Side chain swaps in a minibinder against a YCII-related protein

The target was a YCII-related domain-containing protein from Bacteroidota.

Target sequence: MNNNSDEQISTASSKAGLKQMFFILWTMGENFPAKKTFTSTELSRHESYLRQAFREGKLLMAALFENGSGIITLVEAENEIEVQKFVRTNPDVVDKKLSARIKACKPVYWKNYQT

Starting binder sequence: MTENEKNALKEAKKILKNGKSPQEQFMALAVFDIFPEEIGESSPEAIEVAEKLGLKEMADEFKKSS

Predicted starting complex, target first:
């Protein structure tokens, strides 16, 4: 796991084809349990949802702010309609436990920083 | 913006100011990309950090939004 192909794709995407990339900010929704935080217990369905998206190659990155205020994901989809469907299908979004904000982004290069 | 989104934005501004790790800085920049109208006075710092991370297109967007 320490030496995988991620490190060799640092300049990638010129040949990635027609897919677009989207940032999604996930935050607590109106039905998120009061006085609870983004912990693994309250987010287990969300984590399973993202894990499936990762297995399908849709999810490129997911990260939680250290203070638990939100989750940033980078996803790949053919168009905005597909990413909206991805968000709307998340059971925690259906239950309004999470809210999501989507932004189409241009191709992004980010080298693995190893220091 | 919801209150929870505002809280994430405040955290992003703190991360940018405090010189956190490159990964945390990227997360902060992603929030600014989502809410470019809310960057405000953080725009010079966001531009500088985006350039340091090699995110040229993102930096250019922040210049146009400010």
């Amino acid at each position: 796991m320490n030496n995988n192909s991620d490190e060799q794709i640092s300049t990638a995407s010129s040949k990635a084809g027609l897919k677009q990339m989207f940032f999604i900010l996930w935050t607590m929704g109106e039905n998120f349990p009061a006085k609870k935080t983004f912990t693994s217990t309250e987010l287990s369905r969300h984590e399973s949802y993202l894990r499936q998206a990762f297995r399908e190659g849709k999810l490129l990155m997911a990260a939680l702010f250290e203070n638990g205020s939100g989750i940033i994901t980078l996803v790949e989809a053919e168009n905005e309609i597909e990413v909206q469907k991805f968000v709307r299908t998340n059971p925690d979004v259906v239950d309004k436990k999470l809210s999501a904000r989507i932004k189409a982004c241009k191709p992004v290069y980010w080298k693995n920083y190893q220091t | 913006m919801t209150e929870n989104e505002k809280n994430a934005l405040k955290e992003a501004k703190k991360i940018l100011k405090n010189g956190k790790s490159p990964q945390e800085q990227f997360m902060a920049l992603a929030v600014f990309d989502i809410f470019p109208e809310e960057i405000g006075e953080s725009s010079p710092e966001a531009i500088e950090v985006a350039e340091k991370l090699g995110l040229k297109e993102m930096a250019d967007e922040f210049k146009k939004s400010s």

All structures and outcomes here came from computer predictions of the complex and its interface, and none was measured.

The first candidate swapped P to I at position 22 and M to L at position 58 of the binder. P22, in helix 2, grazed the target's Y113, while M58, in helix 4, rested on the target's F23. In this variant, predicted binding was far weaker than in the baseline, the best design so far. No reliable bound arrangement emerged. Losing proline's rigidity or methionine's reach could have been responsible.

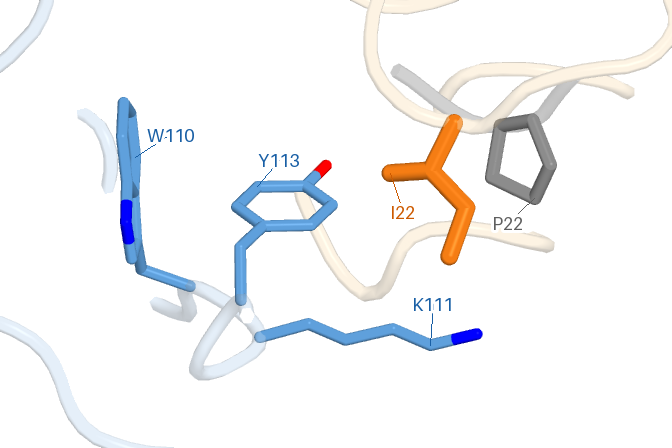
P to I at position 22 near the target's W110, K111 and Y113, with the old side chain gray, the new one orange and target residues blue. The close-ups each come from a single predicted structure, whose polar contacts are dashed; a bond that most other predictions lack is treated as absent in the text.

Next came Q to I at position 23 and L to V at position 55. The binder's Q23 had no lasting target contact, and its loop residue L55 brushed the target's V108, Y109 and W110. The swaps appeared to leave predicted binding about the same, so the baseline stayed. I23 only skimmed the target's A63, W110 and Y113, and V55 no longer reached W110. Such glancing contacts probably counted for little.

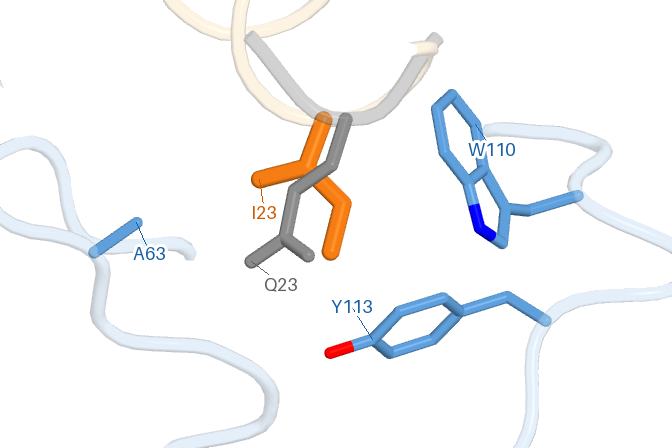
Q to I at position 23, with the target's A63, W110 and Y113.

Another candidate combined D to V at position 33 with S to I at position 43. D33, in helix 2, lay against the target's F23 and held its K103 through a salt bridge and a backbone hydrogen bond. S43, in helix 3, made no consistent contact. The prediction was an improvement, and both swaps entered the baseline. V33 kept F23 but gave up the bonds to K103, I43 stayed off the target, and the binder's L53 gained contact with the target's W110. A nonpolar group may have suited the aromatic ring better than a charge did, though neither swap was tested alone.

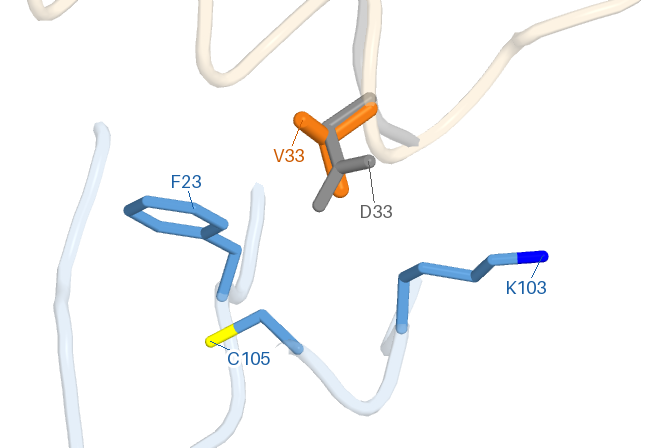
D to V at position 33, with the target's F23, K103 and C105.

F to G at position 26 was then paired with V to A at position 33. F26, in helix 2, nestled among the target's F23, M61, V108 and W110, and V33 leaned on F23. Predicted binding deteriorated sharply. G26 had no stable contact, A33 merely grazed the target's K103, and the binder's M27 and I34 lost the target's L64 and F23, respectively. Stripping these side chains probably left the hydrophobic surface uncovered, and glycine may also have loosened the helix.

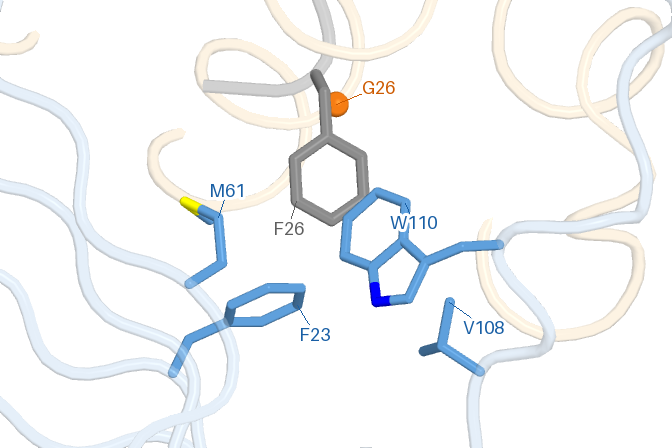
F to G at position 26, with the target's F23, M61, V108 and W110.

The following candidate had E to D at position 11 and V to I at position 33. E11, in helix 1, lay along the target's F65 and N67 and hydrogen bonded to N67, while V33 touched F23. In this variant, the modelled association was weaker than in the baseline. D11 hydrogen bonded to the target's N67 and S69 but lost the packing, I33 kept F23, and the binder's L53 lost the target's W110. Glutamate's extra length may have mattered, although the larger I33 could also have shifted the fit.

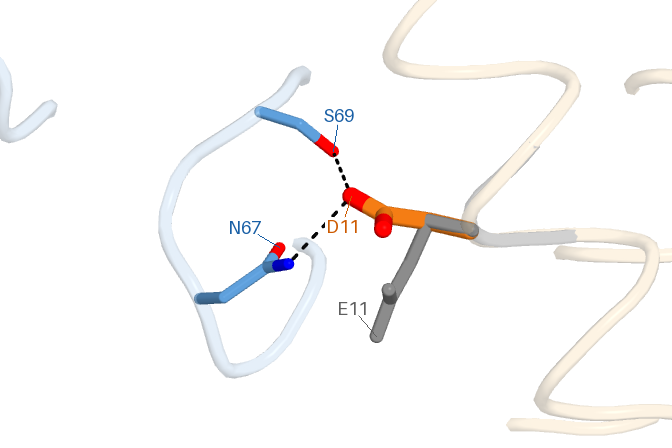
E to D at position 11, with the old binder overlaid on the new pose beside the target's N67 and S69.

N to W at position 4 came with M to I at position 27. N4, in helix 1, touched the target's T27 and hydrogen bonded to the backbone of its M28. The binder's M27, in helix 2, stretched over the target's A63, L64 and F65. The pair appeared to impair predicted binding severely, and the binder could not be placed with confidence. Tryptophan may have been too bulky to preserve the hydrogen bond, and branched isoleucine may have fitted poorly where methionine had lain.

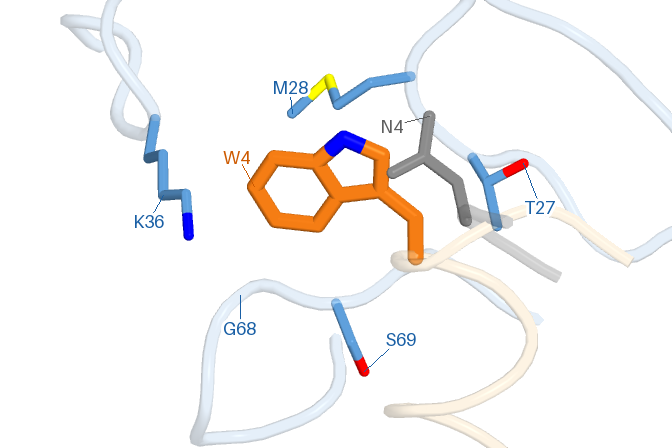
N to W at position 4, with target residues including T27, M28 and S69.

Then came M to D at position 27 and E to Q at position 61. The binder's M27 covered the target's A63, L64 and F65, and its E61, in helix 4, formed a salt bridge with the target's K106. The computed result was a large regression, with no dependable docking. Burying a charge against nonpolar residues was probably costly, and neutral glutamine could not have kept the salt bridge.

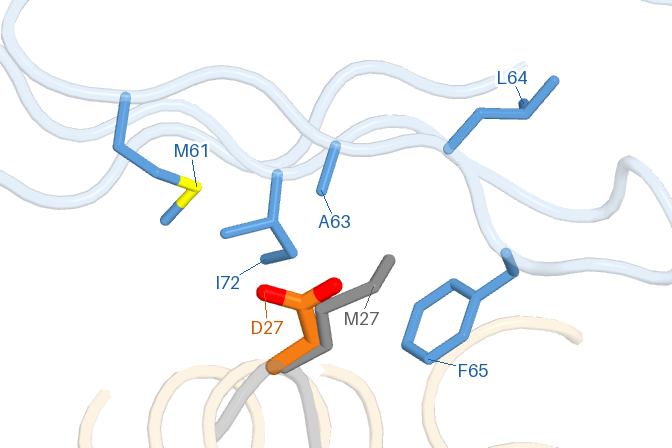
M to D at position 27, overlaid on the earlier design's pose with the target's M61, A63, L64, F65 and I72.

Both swaps in the next candidate fell in helix 1: A to I at position 8 and E to K at position 11. A8 sat against the target's L25, and E11 met its F65 and N67. Predicted binding fell far below the baseline, and the binder's placement was uncertain. Isoleucine may have crowded a spot sized for alanine, while lysine could not have accepted a hydrogen bond from N67.

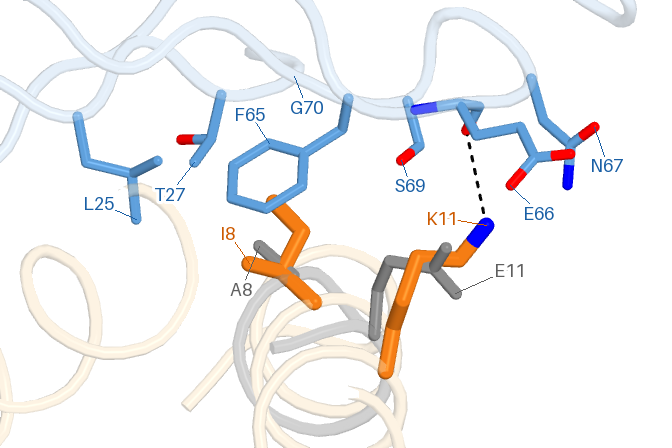
A to I at position 8 and E to K at position 11, with target residues including L25, F65 and N67.

M to F at position 27 was tried alongside I to M at position 34. M27 lay on the target's A63, L64 and F65, while I34, in helix 2, touched its F23, L25, R101 and K103. In this variant, the interaction was predicted to be much weaker, with no trustworthy complex. Both replacements were hydrophobic, so shape was the likelier problem: a rigid ring had replaced a flexible chain, and a flexible chain had replaced a compact, branched one.

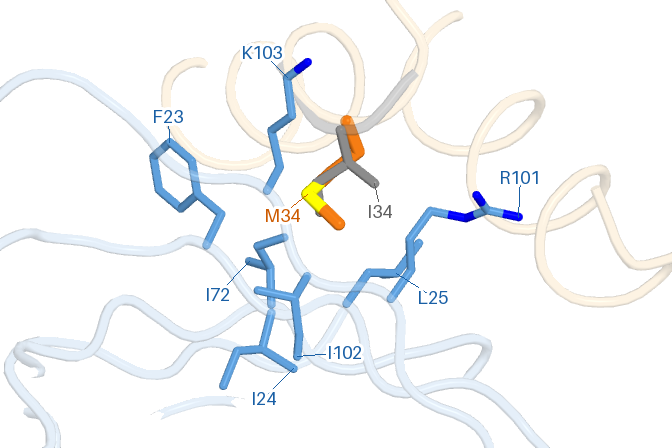
I to M at position 34, with target residues including F23, L25, R101 and K103.

A further candidate joined E to Q at position 11 with M to F at position 27. E11 hydrogen bonded to the target's N67, and both old residues touched its F65. These swaps appeared to damage predicted binding badly, leaving no convincing pose. Glutamine retained glutamate's length and could still form hydrogen bonds, which cast suspicion on the phenylalanine shared with the previous candidate. The lost charge could not be ruled out, however.

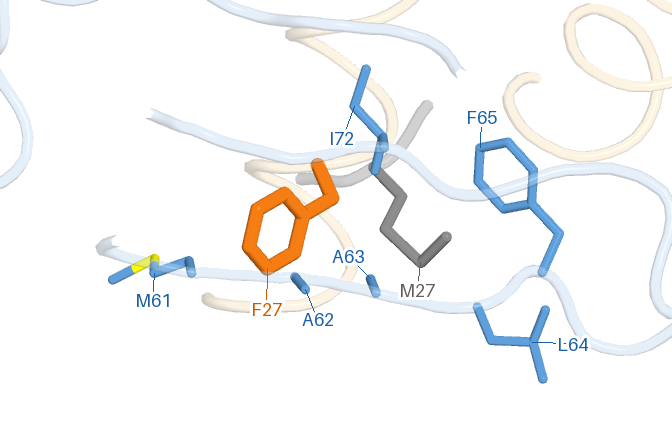
M to F at position 27, with target residues including A63, L64, F65 and I72.

T to Q at position 2 went in with E to R at position 24. T2, in a loop, only brushed the target's T27, and E24, in helix 2, sat near the like-charged E66 of the target. The prediction was a steep step back from the baseline, without a reliable binding position. The old contacts did not explain this, since reversing the charge might have been expected to relieve repulsion.

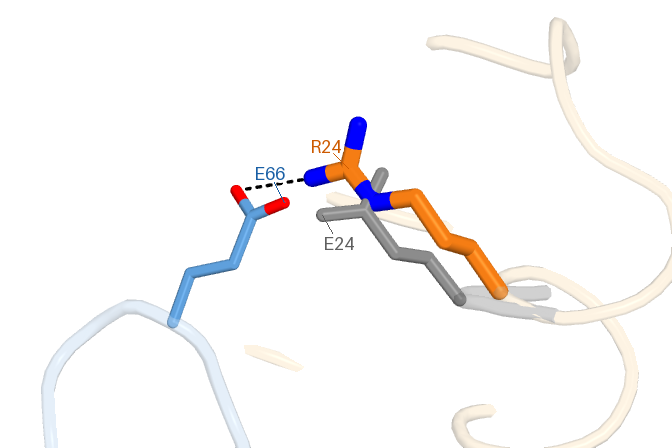
E to R at position 24, with the target's E66.

Next were V to I at position 31 and V to H at position 33, both in helix 2. V31 rested on the target's F65 and I72, and V33 on its F23. Modelled binding declined relative to the baseline. Yet I31 added the target's L25, and H33 packed against F23, K103 and C105 while forming backbone hydrogen bonds involving K103 and A104. The richer contacts did not account for the decline, though crowding or the cost of burying a polar ring might have.

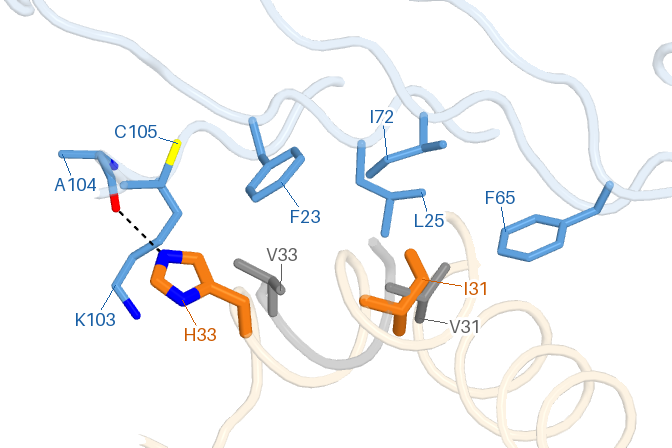
V to H at position 33 and V to I at position 31, with target residues including F23, L25, F65 and K103.

Another pairing was F to H at position 26 and F to S at position 35. F26 contacted the target's F23, M61, V108 and W110, while F35, in the loop after helix 2, covered its L25 and R101. In this variant, the expected grip on the target was far weaker, and no credible arrangement was found. Both swaps put polar groups where hydrophobic rings had been, probably sacrificing nonpolar burial at either site or both.

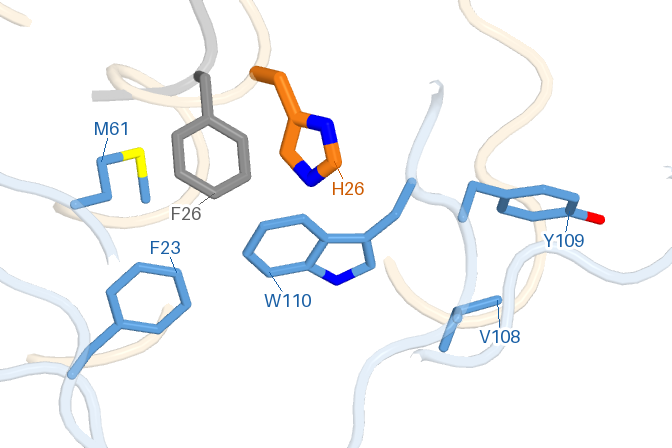
F to H at position 26, with target residues including F23, M61, V108 and W110.

E to I at position 11 was combined with M to Y at position 27. E11 lay against the target's F65 and hydrogen bonded to N67, and M27 spanned A63, L64 and F65. The combination appeared to cut predicted binding drastically, and the pose was unresolved. Isoleucine offered no side chain hydrogen bond, and tyrosine, like phenylalanine, may have been too broad and stiff for methionine's place.

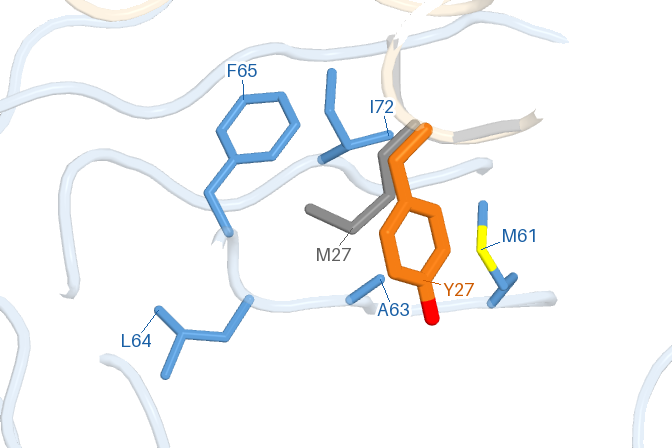
M to Y at position 27, with the target's M61, A63, L64, F65 and I72.

The next candidate carried E to D at position 11 and F to Q at position 35. E11 met the target's F65 and N67, and F35 met its L25 and R101. The computed outcome was a major regression, with no secure placement. The earlier candidate with D11 had still docked, which suggested that losing the F35 ring added to the damage, although the two also differed at position 33.

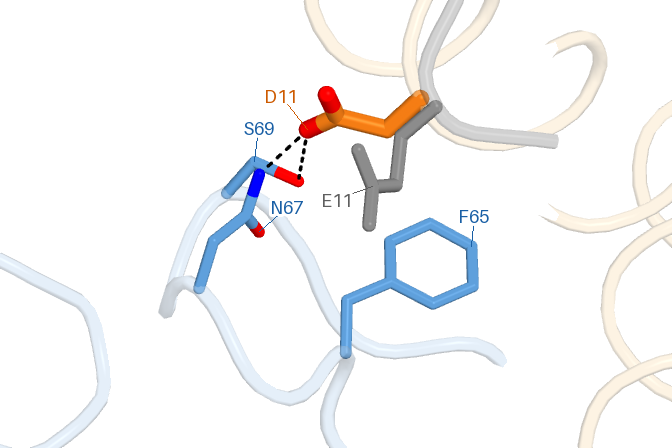
E to D at position 11, with the target's F65, N67 and S69.

E to R at position 5 came with I to V at position 15, both in helix 1. E5 formed a salt bridge with the target's R101, and I15 touched its F65. Predicted binding worsened greatly, and the binder found no well-defined seat. Arginine would probably have repelled R101, and the shorter valine may have fallen short of F65.

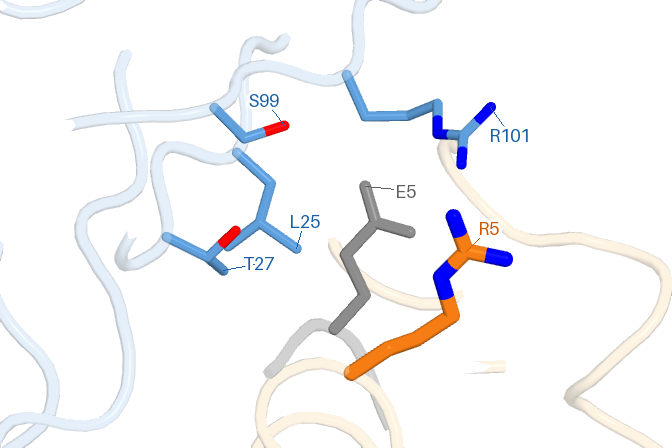
E to R at position 5, overlaid on the earlier design's pose with the target's L25, T27, S99 and R101.

K to R at position 10 was then tried with F to L at position 26. K10, in helix 1, had no persistent target contact, whereas F26 sat among the target's F23, M61, V108 and W110. In this variant, predicted binding was stronger than in the baseline, and both swaps were kept. R10 stayed clear of the target, and L26 packed against M61 and W110. The binder's P22 now rested on the target's W110 and Y113, and its Q23 on A63. Leucine, still hydrophobic unlike histidine and still substantial unlike glycine, may have let helix 2 settle more snugly, though R10 could have contributed.

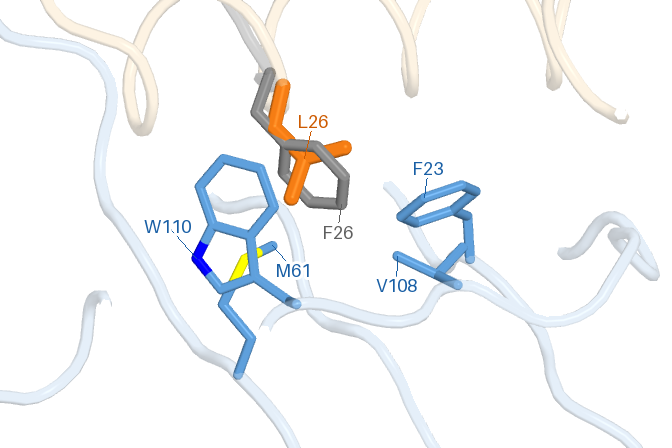
F to L at position 26, with the target's F23, M61, V108 and W110.

That candidate was the best overall, with a confidently modelled interface and far better predicted binding than the start. It carried K to R at position 10, F to L at 26, D to V at 33 and S to I at 43.

Final binder sequence: MTENEKNALREAKKILKNGKSPQEQLMALAVFVIFPEEIGESIPEAIEVAEKLGLKEMADEFKKSS

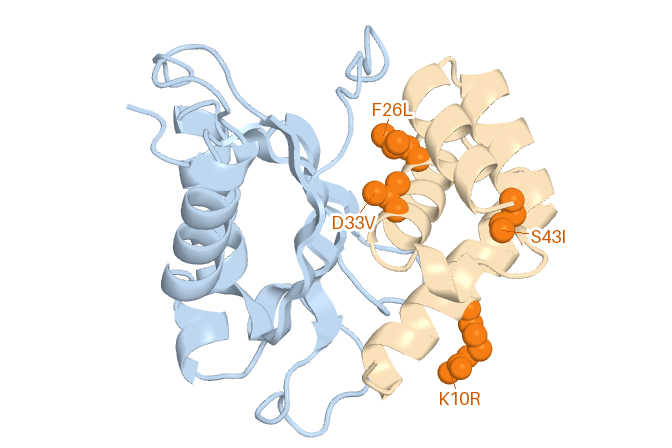
The whole final complex, with the target pale blue, the binder pale orange and the side chains that differ from the start as orange spheres.

Swaps always came in pairs, so preferences at single positions remained inferences. The predictions favored a well-fitted hydrophobic face on binder helix 2: leucine at 26 against the target's M61 and W110, flexible methionine at 27 across A63, L64, F65 and I72, and small A30 and V31 beside I72. Compact V33 and branched I34 covered the target's F23 and K103, with the binder's F35 over L25 and R101 and its M58 on F23. From helix 1, the predictions favored small A8 against the target's L25 and I15 against F65, along with polar partners: N4 for the M28 backbone, E5 for R101 and E11 for N67.

The predictions disfavored candidates with aromatic, branched or charged replacements at binder position 27, glycine or histidine at 26, polar residues at 35, or positive charges at 5, 11 or 24. Extra bulk at 4, 8, 31 or 33 also accompanied weaker predicted binding. Overall, they favored nonpolar side chains of the right size and shape over simply adding contacts.